Side-chain replacements in a minibinder against a bacterial DUF1499 protein

The target was a bacterial DUF1499 domain-containing protein, possibly represented here by a single domain. Its binding site consisted mainly of loops and neighbouring strand residues, and it was met by a 73-residue minibinder with three helices.

Target sequence: MFNFTGERPSNLGVTDGKLAACPGTPNCVNSQSDNTQSKIEPLPAKSIAEIKQVVESMDRTTIIEETDNYLYAEFKSKLMGYVDDVEFYLDPGAGVVQVRSASRLGKSDLGVNRKRVEEIRSKLQ

Starting binder sequence: SRARRLLREFQRILQAARQAARDGDVPVDDYAYSAKALEEQARNPAYGRELRRFDRRLARSLRRILREHRRNQ

This is the structural model for those sequences.
């Protein structure tokens, strides 16, 4: 069997107020990262329900986990079914929604994860 | 049987990509990402030789489709 979907990571979620670190490859963005390559601006403080509504409006998405302050969704590519994992954390200390978007496979994403977050930001306004 | 499943899957994917190109509806970012990911997998020795060979073939085909699409823009 071809493994183009990859496996769902086991280290996702919020630990001590933080989303998982990016692994150093350019196919990951994280609003809590200090690394310029992976750093992205957090999203405005919207409810998880509002973010979920935007995500569900986008193509080939699946909600995996939802709580009052956390949302995890999978985004699938059209041709090969590659999966990117996208997480949102409504951070009470920072007053923003922290975001992580990362591809399961490969190293380069040609900016797809960053574009996705910016599209979501646009739709939240 | 594994080899046969691999071949059928690659043929299905390639046919879908060629159809999108004939329809003039090439999702450029998706195909470019796919080609890059396939090339990366083809260089990873953790995967078997047959799979990596198909990875290279599919990546080359997608890049050809992308080149033809750009030319027709």
């Amino acid at each position: 069997m071809f493994n183009f979907t990859g496996e769902r990571p086991s280290n996702l979620g919020v630990t001590d107020g933080k989303l998982a670190a990016c692994p150093g490859t350019p196919n990951c963005v994280n609003s809590q990262s200090d690394n310029t390559q992976s750093k992205i601006e957090p999203l405005p403080a919207k409810s998880i329900a509002e973010i979920k509504q935007v995500v569900e409006s986008m193509d080939r998405t699946t909600i995996i986990e939802e709580t009052d302050n956390y949302l995890y969704a999978e985004f699938k590519s059209k041709l090969m079914g590659y999966v990117d994992d996208v997480e949102f954390y409504l951070d009470p200390g920072a007053g923003v929604v922290q975001v992580r978007s990362a591809s399961r496979l490969g190293k380069s994403d040609l900016g797809v994860n960053r574009k996705r977050v910016e599209e979501i930001r646009s739709k939240l306004q | 049987s594994r080899a046969r499943r691999l071949l059928r899957e690659f043929q299905r994917i390639l046919q879908a990509a060629r159809q999108a190109a004939r329809d003039g509806d090439v999702p450029v970012d998706d195909y470019a990402y796919s080609a890059k990911a396939l090339e990366e997998q083809a260089r990873n020795p953790a995967y078997g030789r047959e799979l990596r060979r198909f990875d290279r073939r599919l990546a080359r085909s997608l890049r050809r489709i992308l080149r033809e699409h750009r030319r027709n823009q």

At the start, binder helices 1 and 3 lay against target F2, L79 and M80. Helix 2 also touched this hydrophobic region and extended to target Y82, S103 and the polar loop from K107 to D109. All structures and binding changes were computed from predicted interfaces, not measured. Each mutant was compared with the baseline, the best design up to that point.

The A17->F replacement in binder helix 1 gave a large loss of predicted affinity. A17 had only grazed target L79, and with phenylalanine there the binder could not be placed reliably on the target. There was probably too little room for an aromatic ring where a methyl group had been.

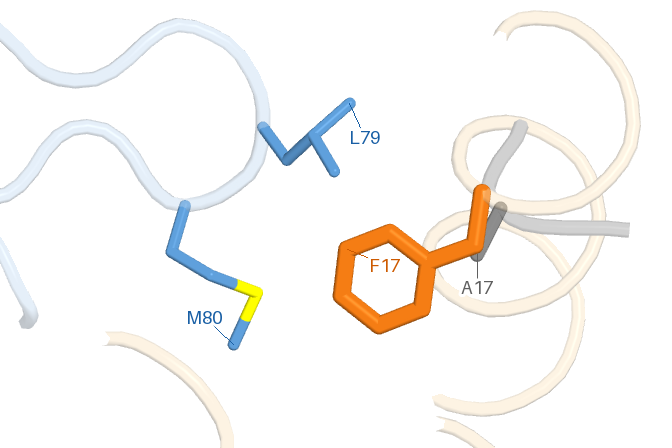
Binder A17->F beside target L79 and M80, with the old side chain in gray, the new one in orange and target residues in blue. Each close-up shows one of several predicted models, with close polar atoms joined by dashes; only those that persist from model to model count as bonds in the text.

The L38->F mutant, in helix 2, looked like a worse binder than the baseline in the model. L38 had rested against target F4 and M80, whereas the mutant had no well-defined binding mode. Both side chains are hydrophobic, so the loss more likely reflected the size and flat shape of the ring.

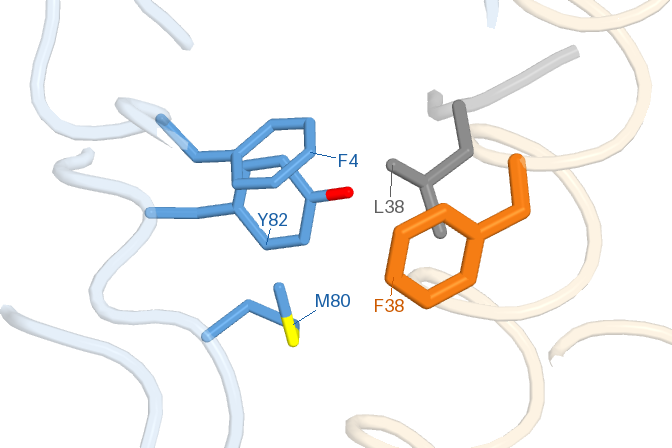
Binder L38->F with target F4, M80 and Y82.

With L62->V in helix 3, the binder was predicted to underperform the baseline. L62 had packed against target L79, and no dependable complex emerged for the mutant. Valine is shorter and less suited to helices, so it may have fallen short of the target leucine or unsettled helix 3.

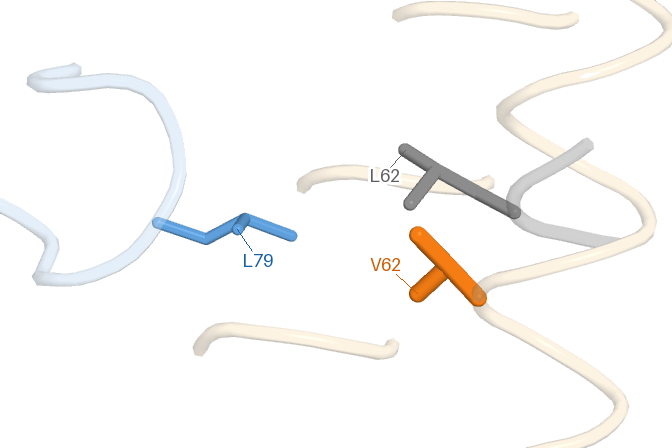
Binder L62->V with target L79.

For A16->M in helix 1, the model expected binding to hold. A16 had made no consistent contact, and methionine only brushed target L79. The position seemed to have room for a longer side chain but little to gain from it, and alanine was kept.

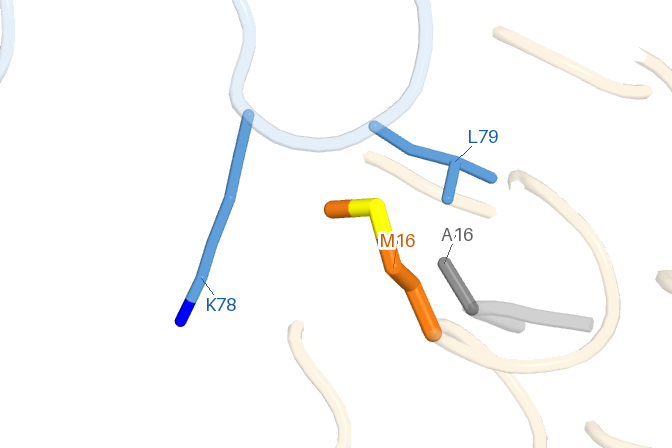
Binder A16->M near target K78 and L79.

Predicted binding strength for S34->A, in helix 2, was lower than for the baseline. S34 had sat lightly against target L79, M80 and Y82, and the placement of the mutant was uncertain. The hydroxyl may have mattered, but it made no identified hydrogen bond to the target, so the contacts left the loss unexplained.

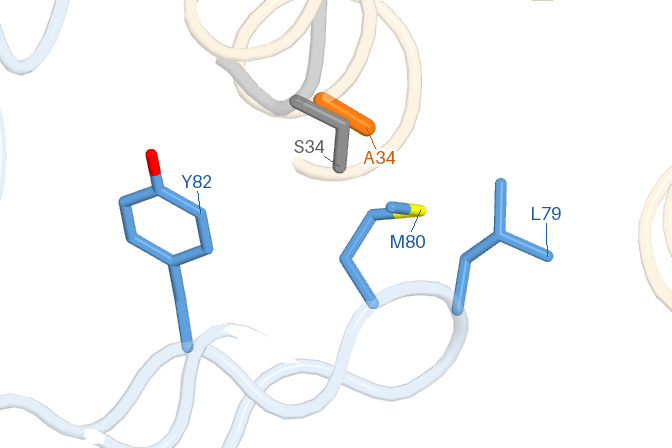
Binder S34->A among target L79, M80 and Y82.

The L62->A mutant was expected to lose much of its affinity for the target. It removed most of the side chain that had met target L79, and no reliable complex was found. The loss exceeded that with valine, which suggested that trimming this hydrophobic side chain cost more the further it went.

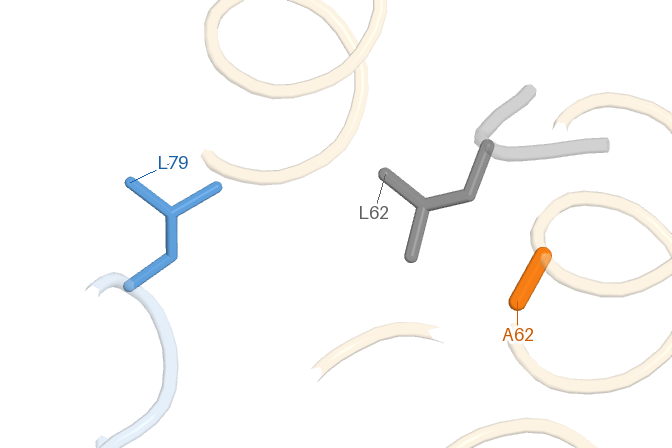
Binder L62->A with target L79.

Combining F10->I, S34->H and L62->K, one in each helix, led to a large drop in predicted affinity. F10 had contacted target F2, S34 had lain close to target L79, M80 and Y82, and L62 had covered target L79. The mutant adopted no clear position. A charge beside the target leucine, crowding by histidine and the loss of an aromatic contact were all plausible causes that could not be separated.

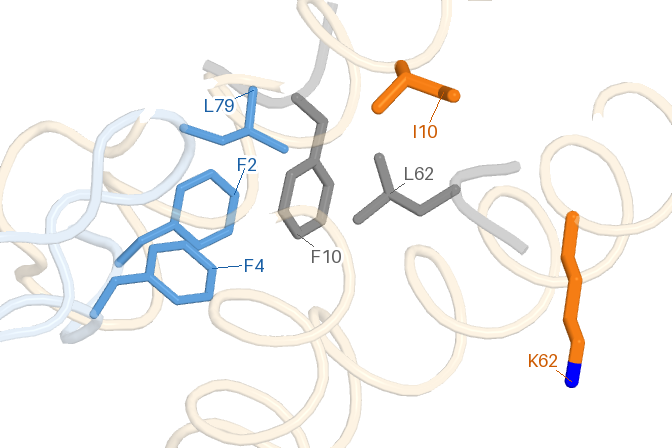
Binder L62->K and F10->I, laid onto the baseline pose, with target F2, F4 and L79.

The mutant carrying E9->N in helix 1 with A32->K and Q41->R in helix 2 looked neither better nor worse than the baseline in the model. N9 kept the contact with target F2, and K32, like the alanine, scarcely reached target L110. Where Q41 had skimmed target N3 and F4, R41 hydrogen-bonded to the N3 backbone and lay against F4, which binder A37 now also touched. These added contacts brought no net predicted benefit, and the replacements were dropped.

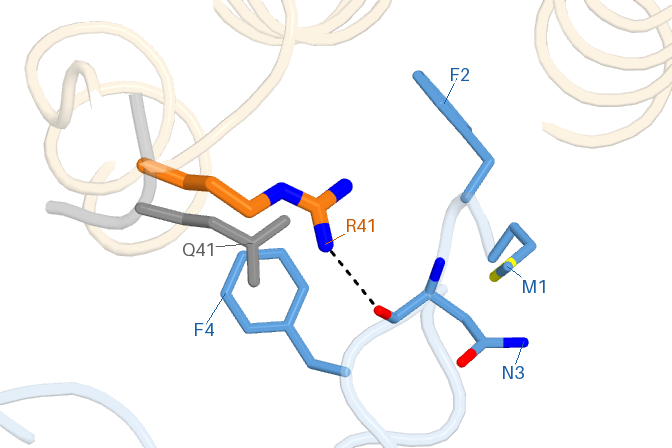
Binder Q41->R with target M1, F2, N3 and F4.

With R2->H in helix 1 and D30->S and A37->R in helix 2, the binder was expected to fall short of the baseline. R2 had been outside the interface, but D30 had hydrogen-bonded to the backbone of target K78 and L79, and A37 had faced target Y82. The mutant could not be positioned with confidence. Serine may have been too short to replace the carboxylate, or arginine too large beside the tyrosine, but neither was tested alone.

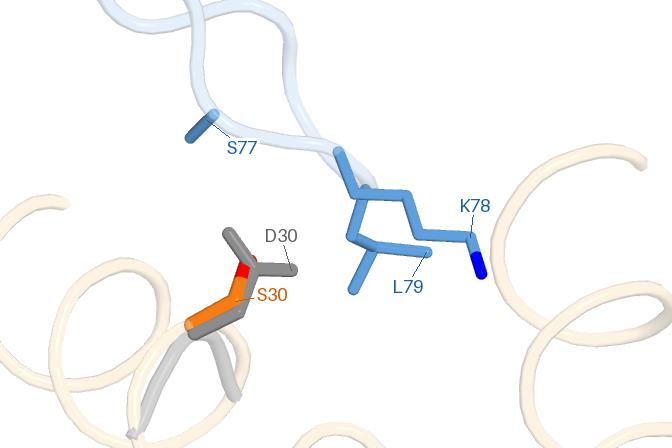
Binder D30->S, laid onto the baseline pose, with target S77, K78 and L79.

For R2->I, the model expected binding to stay about the same. Neither side chain made lasting contact with the target from this position at the beginning of helix 1, which probably explained why exchanging a charged residue for a hydrophobic one mattered so little. The starting design remained the baseline.

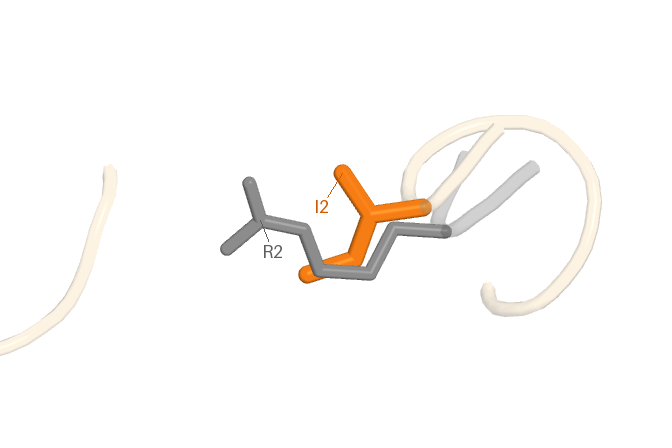
Binder R2->I, with the old binder laid onto the new pose and no target residue close enough to be drawn.

Computed binding strength for K36->H, in helix 2, was higher than for the baseline. Lysine had simply leaned on target S108. Histidine kept that contact, hydrogen-bonded to both the backbone and side chain of S108, and reached target L110. Its compact ring, which offers polar nitrogens and a flat packing surface, appeared to suit this partly polar, partly hydrophobic loop. The mutant became the baseline.

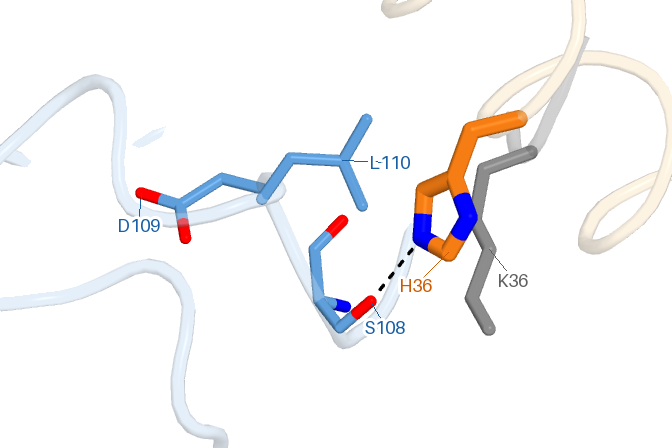
Binder K36->H with target S108, D109 and L110.

The A37->V mutant, at the next position along helix 2, was predicted to gain affinity. Valine met target Y82 as alanine had, and its extra methyl groups presumably covered more of the ring. The gain came even though binder H36 lost its hydrogen bond to the backbone of target S108. V37 was carried forward with H36.

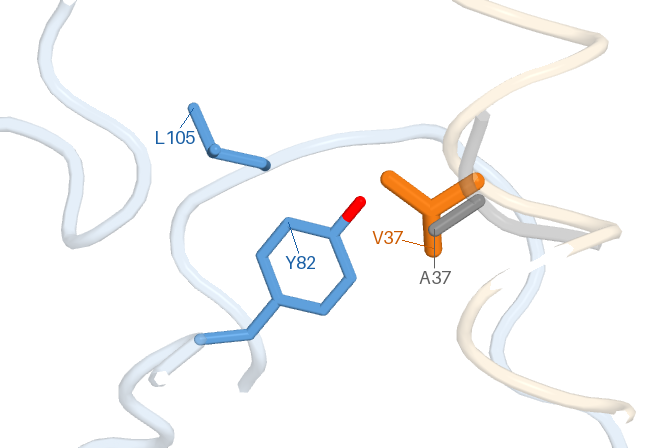
Binder A37->V with target Y82 and L105.

Adding A32->R in helix 2 with D55->S and L58->M in helix 3 produced a gain in predicted affinity. R32 only grazed target L110, as A32 had, and position 55 stayed clear of the target. M58 gave up the contact that L58 had made with target M80, while binder R5 came to lie against target M1. These contacts did not clearly explain the gain, and no single replacement could be credited. All three entered the baseline.

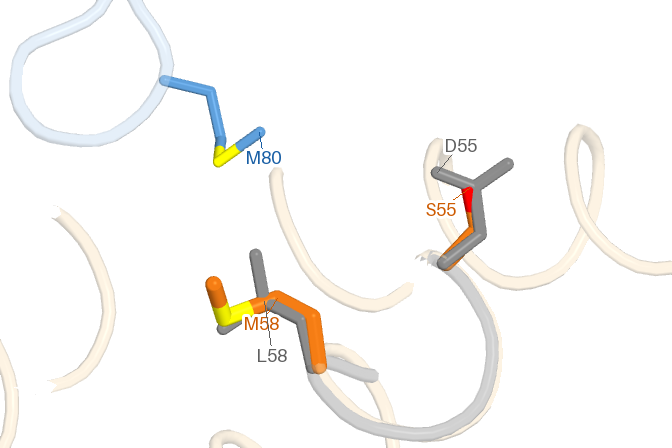
Binder L58->M and D55->S with target M80.

The L62->M mutant looked like a far worse binder than this baseline in the model. Methionine lay against target M80 instead of L79. Elsewhere, binder D25 formed a salt bridge with target K78, and binder D30 gained one with target R60 and a contact with target S77. The interface had apparently shifted, and the new charge pairs did not compensate. Together with valine and alanine, this suggested that position 62 depended on the shape of leucine as well as its hydrophobicity.

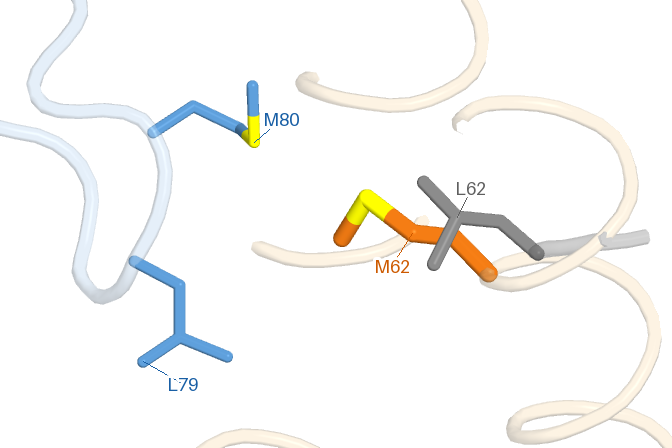
Binder L62->M with target L79 and M80.

With R5->E in helix 1, the binder was predicted to track the baseline closely. Arginine had rested on target M1, which glutamate hardly reached. Since even a charge reversal was tolerated, this contact with the end of the target chain seemed to contribute little. R5 was retained.

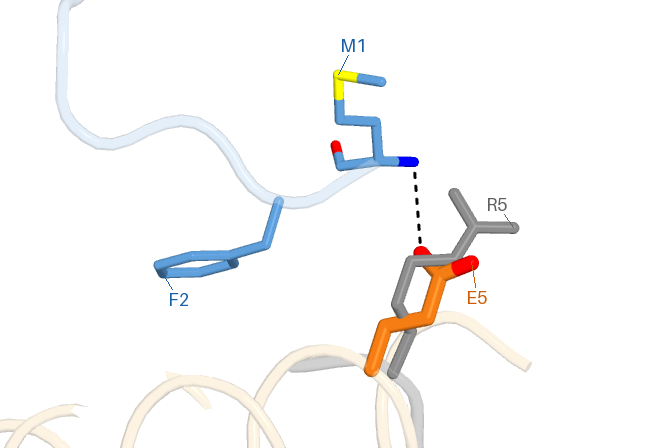
Binder R5->E with target M1 and F2.

For V26->L, in the loop between binder helices 1 and 2, the model expected binding to fall sharply. Neither residue made consistent contact with the target, yet binder F10, A17 and P27 lost the contacts they had in the baseline with target F4, L79 and K78, respectively. Valine may have held the loop and helix 1 in an arrangement that leucine disturbed.

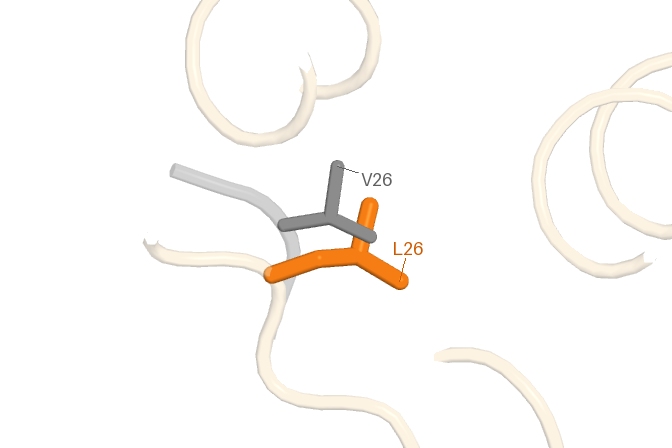
Binder V26->L, with no target residue close enough to be drawn.

Predicted binding strength for R5->E and E9->A in helix 1, combined with V26->L, was far lower than for the baseline. E5 lost the contact with target M1, and A9 lost a marginal one with target F4. Binder A17 and P27 again parted from target L79 and K78, although binder D30 picked up target S77. The single mutants pointed to V26->L as the likely cause and left the effect of E9->A unresolved. The baseline was unchanged.

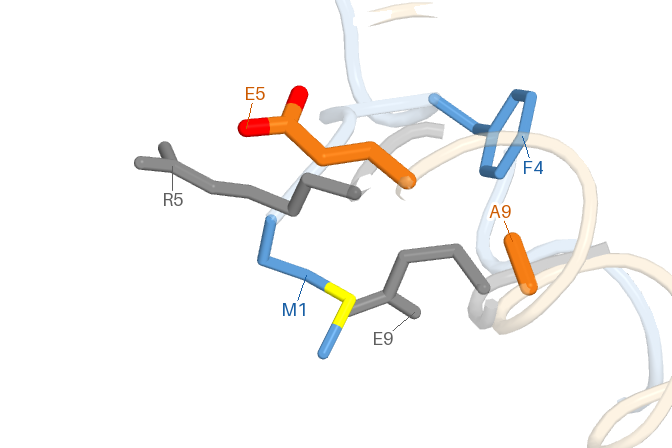
Binder R5->E and E9->A with target M1 and F4.

The best design overall carried A32->R, K36->H, A37->V, D55->S and L58->M. It was predicted to bind far better than the starting design, and its interface was modelled with confidence.

Final binder sequence: SRARRLLREFQRILQAARQAARDGDVPVDDYRYSAHVLEEQARNPAYGRELRRFSRRMARSLRRILREHRRNQ

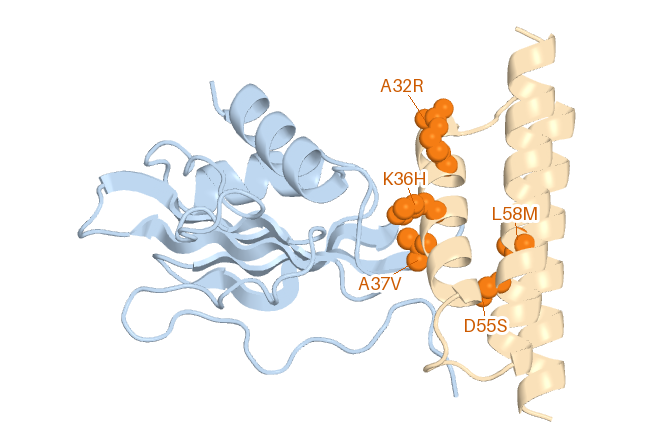
The final complex, with the target in pale blue, the binder in pale orange and the side chains that differ from the start as orange spheres.

The predictions favored closely fitted hydrophobic side chains around target L79 and M80, supplied by binder I13, A17, Y31, L38 and L62. Leucine outperformed every alternative tried at 62 and was preferred to phenylalanine at 38, as was alanine at 17. Along helix 2, they favored serine over alanine at 34, a hydrogen-bonding histidine at 36 against target S108 and L110, and a compact hydrophobic valine at 37 against target Y82. The final interface also included hydrogen bonds from binder D30 to the backbone of target K78 and L79, from binder Y33 to target S103, and from binder E40 to target K107 and S108. Binder F10 covered target F4, and binder Y47 and L51 covered target F2. None of these further residues was replaced on its own.

The predictions disfavored aromatic bulk at binder positions 17 and 38, a shorter or unbranched side chain at 62, and leucine in place of the loop valine at 26, even though that residue lay outside the interface. Binder positions 2, 5 and 16 tolerated the single replacements tried but offered no predicted gain. Extra hydrogen bonds or salt bridges were not sufficient in themselves, and the favored designs refined helix 2 while leaving the packing around target L79 intact.